# Changes to a minibinder against a Spizellomyces MEKHLA domain-containing protein

The target was a MEKHLA domain-containing protein from Spizellomyces, possibly a single domain of it.

Target sequence: MWYHTPTTLGNVHRAIVSFHHYFNQTLVPFTARPSKNELLKVADTVYALPFIFLTHTGTPTGGHDPIYNFGNEKALSVFGRTPAELLQFPSRLSAGPDERTRREDFMREVAVKGCVKDYDCIRVKKDGSPLKMWDGYVWNVRDESGEIVGQAAMFKKWQDQ

Starting binder: MKNFEPLEGLTKEEERYTLKHVKNAYLEAKEFGLTPEEEQDFKDLLEYQRIQFGISKEEFDKM

Co-folded model of the target and the binder:
Amino acid sequence: MWYHTPTTLGNVHRAIVSFHHYFNQTLVPFTARPSKNELLKVADTVYALPFIFLTHTGTPTGGHDPIYNFGNEKALSVFGRTPAELLQFPSRLSAGPDERTRREDFMREVAVKGCVKDYDCIRVKKDGSPLKMWDGYVWNVRDESGEIVGQAAMFKKWQDQ
Amino acid sequence: MKNFEPLEGLTKEEERYTLKHVKNAYLEAKEFGLTPEEEQDFKDLLEYQRIQFGISKEEFDKM
């Protein structure tokens, strides 16, 4: 599986631990210091979730847009992208021009608070068509020292526009 | 699969950063096991993106 790498397993686990940290909820059962097999179980569970789940690098330090580094099966299917196509994609370009200012204001809120729930947005699928997503959660992904190393989003609802 | 999205509006530095990001993800994933379909997806995307960005095979290999 394309996401069964130490880097991606680590990033997915950090996103799940960070979700618990910010929202005081457990999306997927985890341990703080997981074995390789525990990392695999978390990642496989996230991959199979019936929700859109995405992560990106999140740090514009150095002047680069964040780039997606993980998307679960639902996210890939709904956006119409393969794993390689997702991994090339800058997260900023997922928002159409009319959404970019609202996205920027939202990103500032997440930077200050660390998380937001009840988020909604419109994004662009591979075929150029609009996708509305809502009942969303967005949060900073923290590493083991508490340093912000990315951002994650989960949406429980979506509809082609 | 086979009509990849062109990435437009990137600087040359952003193009190299993007291609290196996908290349690194592919090389790690290949080491830990890809399905034949996944491997072909990465190979095809990397070649498309390299050509779109005007990056030689020599430069790509050194990334």
């Amino acid at each position: 599986m394309w996401y069964h790498t130490p880097t991606t397993l680590g990033n997915v686990h950090r996103a799940i631990v960070s979700f618990h940290h910010y929202f005081n909820q457990t999306l997927v059962p985890f341990t703080a210091r997981p074995s390789k097999n525990e990392l695999l179980k978390v990642a496989d569970t996230v991959y199979a979730l019936p929700f859109i789940f995405l992560t990106h690098t999140g740090t514009p330090t150095g002047g680069h847009d964040p780039i997606y580094n993980f998307g679960n099966e639902k996210a890939l299917s709904v956006f119409g992208r393969t794993p390689a196509e997702l991994l090339q994609f800058p997260s900023r370009l997922s928002a159409g021009p009319d959404e970019r200012t609202r996205r920027e204001d939202f990103m500032r809120e997440v930077a200050v608070k660390g998380c937001v729930k009840d988020y909604d947005c419109i994004r662009v699928k591979k075929d150029g068509s609009p996708l509305k997503m809502w009942d969303g959660y967005v949060w900073n992904v923290r590493d083991e020292s508490g340093e912000i190393v990315g951002q994650a989003a989960m949406f429980k609802k979506w509809q082609d526009q | 699969m086979k009509n990849f999205e062109p990435l437009e509006g990137l600087t040359k530095e952003e193009e190299r950063y993007t291609l290196k990001h996908v290349k690194n993800a592919y090389l790690e994933a290949k080491e830990f096991g890809l399905t034949p379909e996944e491997e072909q997806d990465f190979k095809d995307l990397l070649e498309y993106q390299r050509i779109q960005f005007g990056i030689s095979k020599e430069e790509f290999d050194k990334m």

All structures and effects on binding described here are computed estimates, not experimental measurements.

## Trial 1: H21N

H21N, in the binder's first helix, ranked about level with the starting design, which remained the baseline. Histidine had packed against target I67 and hydrogen-bonded to the backbone of target Y68 and L87. The smaller asparagine kept only the bond to L87, suggesting that the other contacts contributed little.

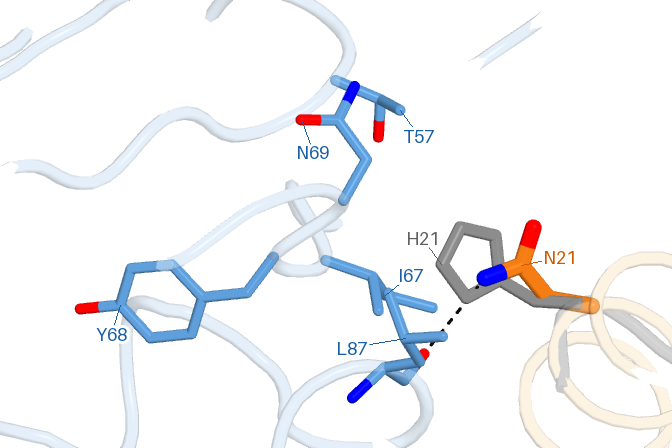
H21N near target I67, Y68 and L87, with the old side chain in gray, the new one in orange and target residues in blue. These views use one predicted model apiece and draw its polar contacts as dashes; the text follows the consensus of the predictions, so the two can differ.

## Trial 2: F32Y

F32Y, late in the first helix, made no real difference to the prediction and was not kept. Both rings rested on target P6, so the added hydroxyl apparently left this aromatic–proline packing intact. Elsewhere, binder F42 lost contact with target W2.

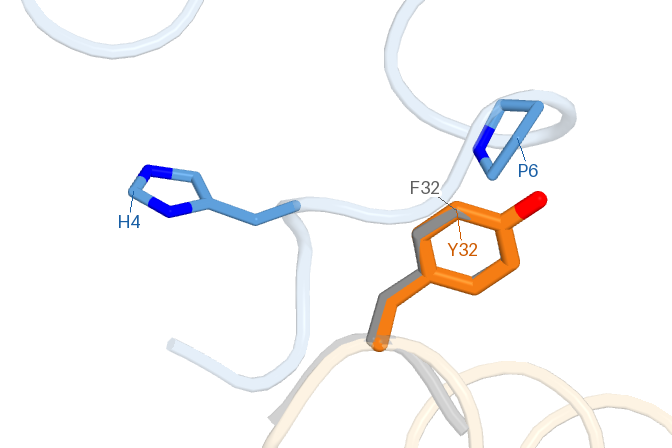
F32Y beside target H4 and P6.

## Trial 3: T18I and D41E

Together, T18I and D41E ranked on a par with the baseline, which stood. In the first helix, isoleucine touched target I67 and Q88, as threonine had. In the second, the longer glutamate preserved aspartate's packing and hydrogen bond with target T82 but gave up its bond to the backbone of target A84.

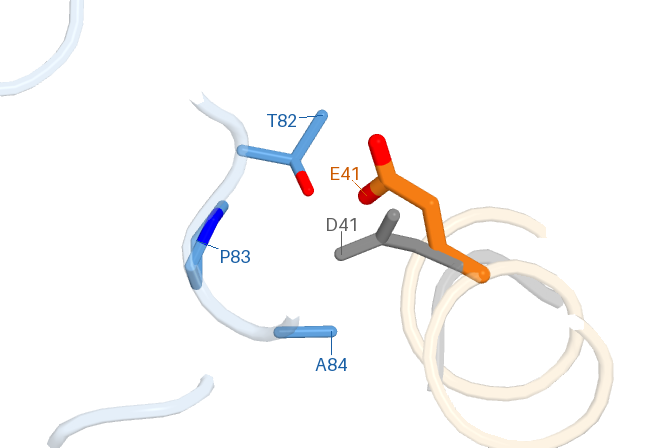
D41E beside target T82, P83 and A84.

## Trial 4: L34P

L34P came out far behind in the prediction and was discarded. From the loop between the binder's first two helices, leucine had packed against target W2, whereas proline made no stable contact. Binder E38 also lost its hydrogen bond to the W2 backbone. Proline probably both removed a hydrophobic partner for the tryptophan and constrained the loop, and new contacts from binder F32 did not compensate.

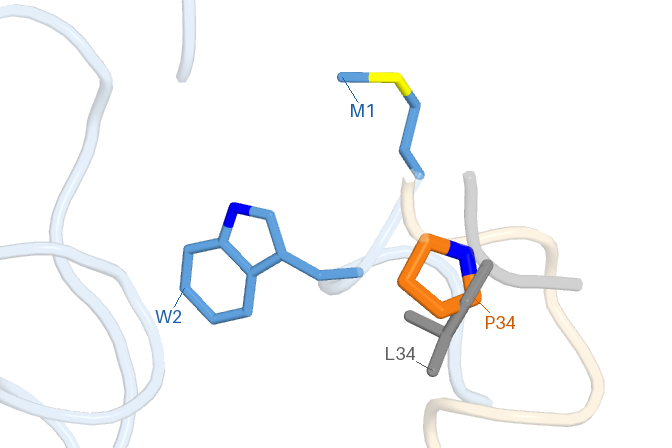
L34P beside target M1 and W2.

## Trial 5: V22R and D41Y

The combination of V22R and D41Y ranked far worse and was dropped. Valine, in the first helix, had packed against target L87 and Q88, while aspartate had hydrogen-bonded to target T82 and A84. The variant could not be placed reliably on the target. Either a long, charged arginine or a bulky tyrosine may have disrupted this close fit.

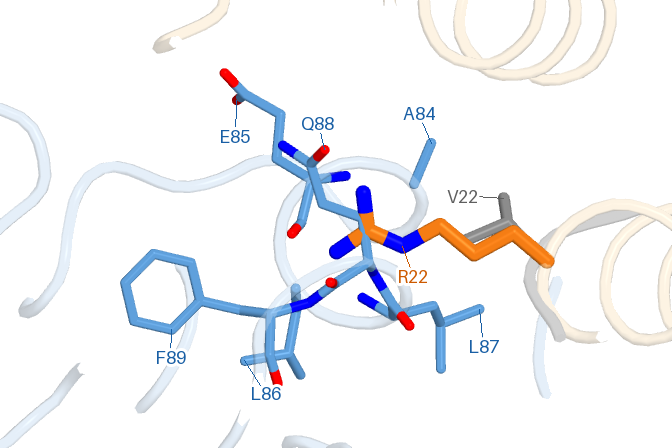
V22R near target A84, L87 and Q88, with the variant laid onto the earlier design's pose.

## Trial 6: L45D

With L45D, in the second helix, the design fell far behind the baseline. Leucine had covered target A84, E85 and Q88, and aspartate left the binding arrangement uncertain. The likely cause was the replacement of nonpolar packing with a negative charge next to the target's acidic E85.

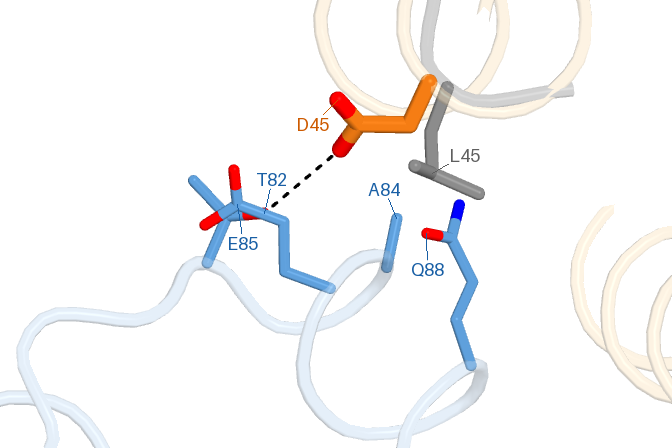
L45D near target A84, E85 and Q88.

## Trial 7: E5D, L7E and Y17L

E5D, L7E and Y17L together ranked far worse and were not retained. In the binder's N-terminal loop, E5 had formed a salt bridge with target R81, and L7 had packed against target Q88, F89 and P90. In the first helix, Y17 had lain against target H64 and I67. None of the replacements held a steady contact, and the binder shifted. The shorter acid, the added charge and the lost ring could each have contributed.

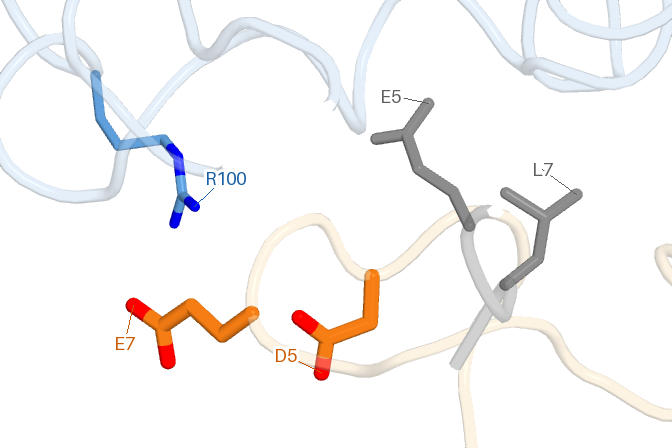
E5D and L7E with target R100, the old binder laid onto the new pose.

## Trial 8: Q49L

The prediction put Q49L, in the second helix, far behind, leaving the baseline unchanged. Glutamine had hydrogen-bonded to target Q88, which leucine only grazed, and binder L7, V22 and F42 each lost some packing. Leucine's side chain cannot form hydrogen bonds, so the result suggested that Q88 needed a polar partner here.

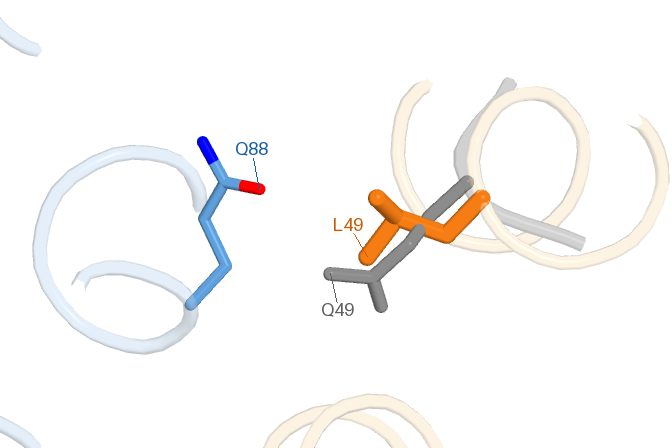
Q49L beside target Q88.

## Trial 9: M1F and F42I

Pairing M1F with F42I gave a far worse ranking, and neither was kept. The binder's first residue had only brushed target K126, and phenylalanine there found no steady partner. In the second helix, F42 had reached target W2, A84 and L87, but isoleucine reached only A84. That loss of hydrophobic coverage was the likelier cause, although the changes were not tested separately.

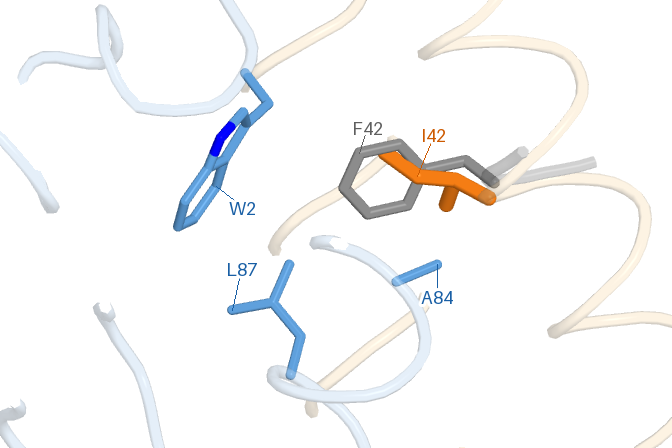
F42I near target W2, A84 and L87.

## Trial 10: V22L

V22L came out ahead in the prediction and became the baseline. Leucine preserved valine's packing against target L87 and Q88 and extended it to target A84. Its extra carbon probably filled the space against this target helix more completely without introducing charge. Binder E13 also gained a hydrogen bond to target H64, while binder H21 and G33 lost bonds to the target backbone.

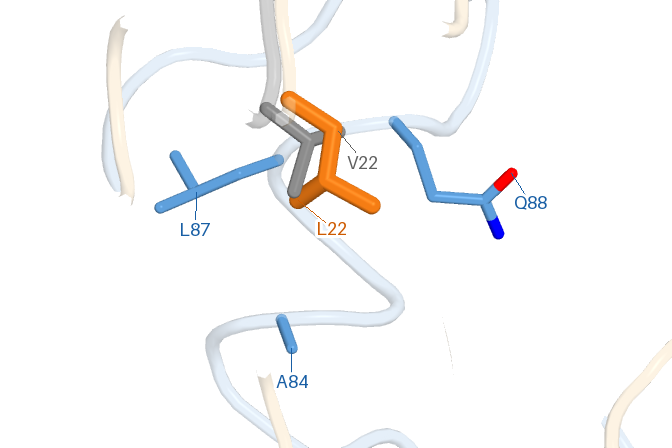
V22L against target A84, L87 and Q88.

## Trial 11: T18I, L22A and F32Y

The set T18I, L22A and F32Y ranked worse, so the V22L design stayed. Isoleucine packed against target I67, Q88 and P90, where threonine now made only glancing contact, and tyrosine matched phenylalanine at target T5 and P6. Alanine, however, kept only Q88 and lost target A84 and L87. Its small side chain was the most plausible source of the decline.

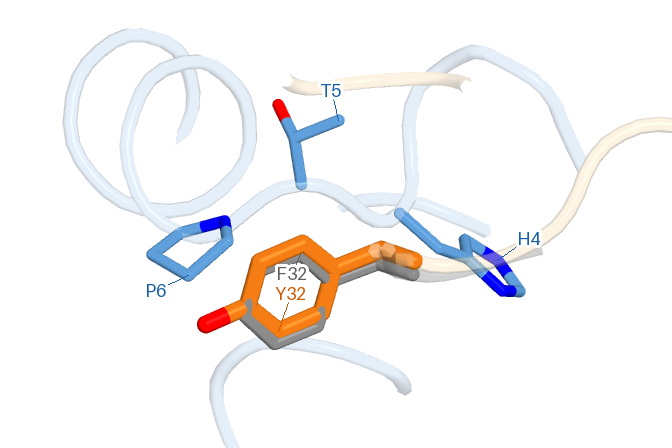
F32Y beside target H4, T5 and P6.

## Trial 12: T18I and L45V

T18I with L45V ranked better, and both were carried forward. Isoleucine again supplied more nonpolar contact than threonine, reaching target I67, Q88 and P90. Valine retained leucine's contacts with target A84, E85 and Q88, while nearby binder D41 gained packing and a backbone hydrogen bond at A84. The smaller side chain may have let the second helix settle closer, but neither change was isolated.

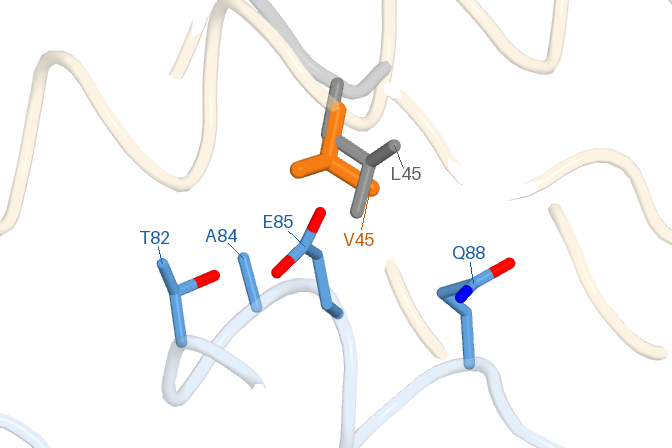
L45V near target A84, E85 and Q88.

## Trial 13: H21M, F32Y and Q49R

H21M, F32Y and Q49R jointly moved ahead in the prediction, giving a new baseline. Methionine gave up histidine's contacts with target I67 and L87, and tyrosine stayed on target P6. Arginine preserved glutamine's hydrogen bond to target Q88, consistent with a need for a polar partner. Binder F4 regained contact with target E85, but binder L7 and I18 lost packing. These contacts did not explain the improvement.

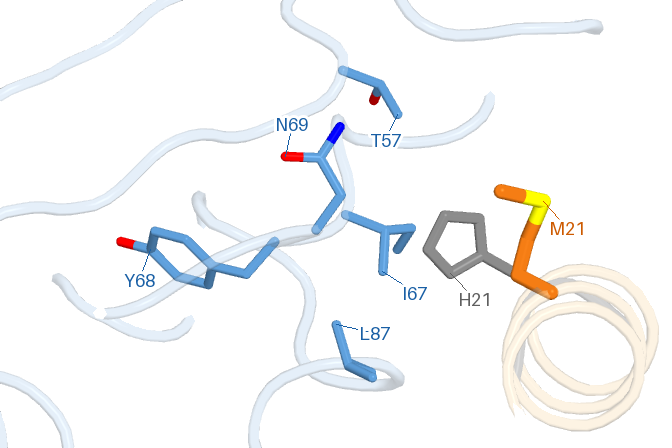
H21M near target I67, Y68 and L87.

## Trial 14: Y32S

Y32S ranked worse than the baseline and was set aside. Serine touched target T5 but lost tyrosine's packing on target P6. Since phenylalanine and tyrosine had performed alike, the ring appeared to matter more than the hydroxyl.

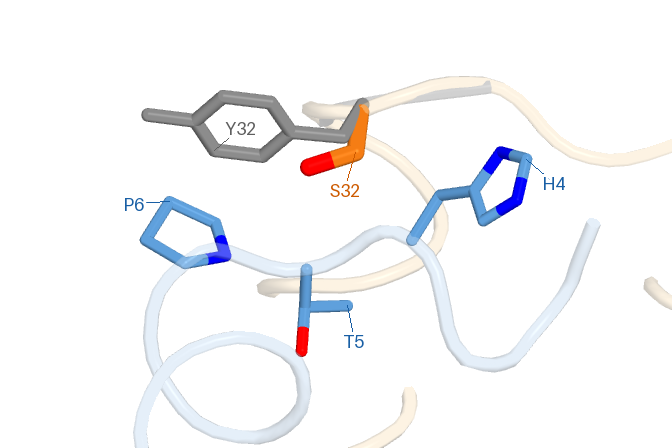
Y32S beside target H4, T5 and P6.

## Trial 15: E5Q and E38M

E5Q combined with E38M landed far behind in the prediction, and both were dropped. Neutral glutamine hydrogen-bonded to the backbone of target K126 but lost the salt bridge with target R81. In the second helix, methionine packed against target W2 and P83 but lost glutamate's contact with target M1 and its bond to the W2 backbone. Either carboxylate, or both, may have been important.

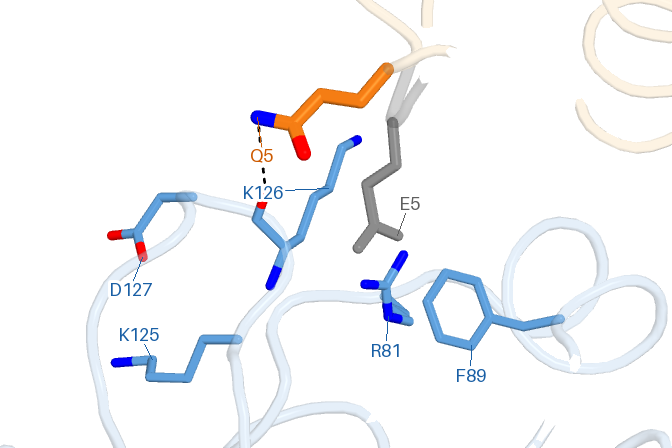
E5Q near target R81, F89 and K126.

## Trial 16: F4I and D41E

A far worse ranking followed F4I and D41E, so the baseline held. In the N-terminal loop, phenylalanine had packed against target E85, which isoleucine scarcely reached. Glutamate kept the bond to target T82, lost contact with target A84 and brought its negative charge close to E85. D41E had been tolerated in trial 3, so the lost ring, the charge repulsion in this later design, or both could have been responsible.

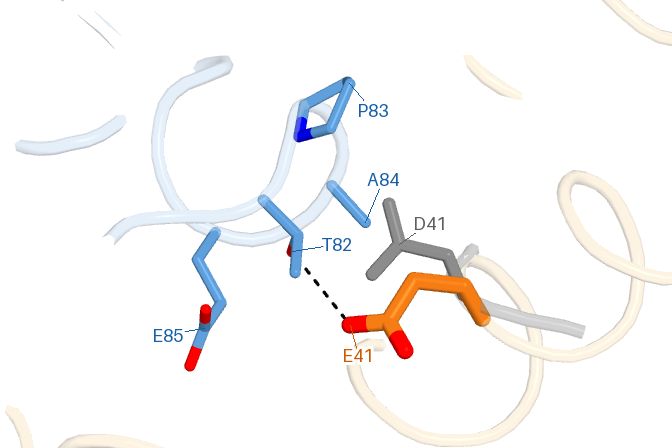
D41E near target T82, A84 and E85.

## Trial 17: E13K, L22Y and P36E

E13K, L22Y and P36E came out behind and were not adopted. In the first helix, lysine lost glutamate's packing against target H64. Tyrosine kept leucine's contacts with target A84, L87 and Q88 and added a hydrogen bond to the A84 backbone. Position 36, in the second helix, had no stable contact before or after. Binder N3, Y17 and E38 also lost contacts, but the decline could not be assigned to one change.

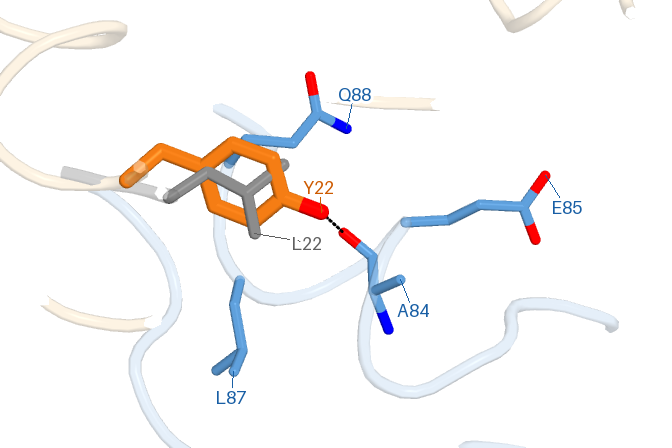
L22Y near target A84, L87 and Q88.

## Final design

The best design came from trial 13 and carried T18I, H21M, V22L, F32Y, L45V and Q49R. It ranked far better than the start, with a confidently predicted interface.

Final binder: MKNFEPLEGLTKEEERYILKMLKNAYLEAKEYGLTPEEEQDFKDVLEYRRIQFGISKEEFDKM

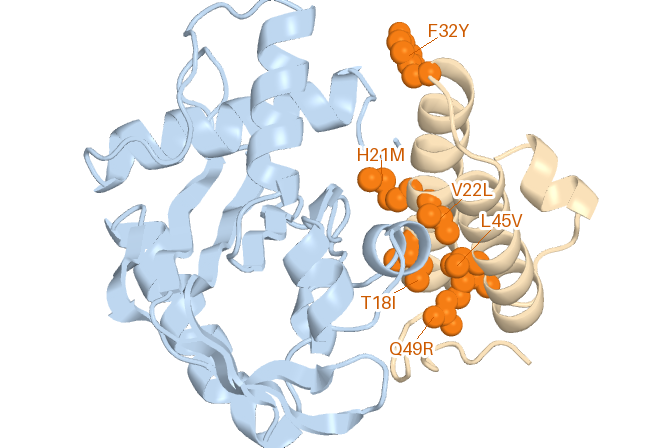
The final complex, with the target in pale blue, the binder in pale orange and side chains that differ from the start as orange spheres.

## What the predictions favored

The predictions favored nonpolar coverage of the target helix bearing A84, L87 and Q88, using leucine at binder position 22, phenylalanine at 42 and valine or leucine at 45. Polar partners flanked this patch: aspartate at 41 for target T82 and A84, and glutamine or arginine at 49 for target Q88.

At the target's N-terminus, they favored an aromatic ring at binder position 32 for P6, with leucine at 34 and glutamate at 38 for W2. The best design also used binder F4 against target E85, binder E5 against target R81, binder L7 against target F89, and binder Y17 and I18 against target I67, although these were only varied in combinations. Binder position 21 appeared permissive.

The clearest changes to avoid, each unfavorable on its own in the prediction, were aspartate at binder position 45, proline at 34, leucine at 49 and serine at 32.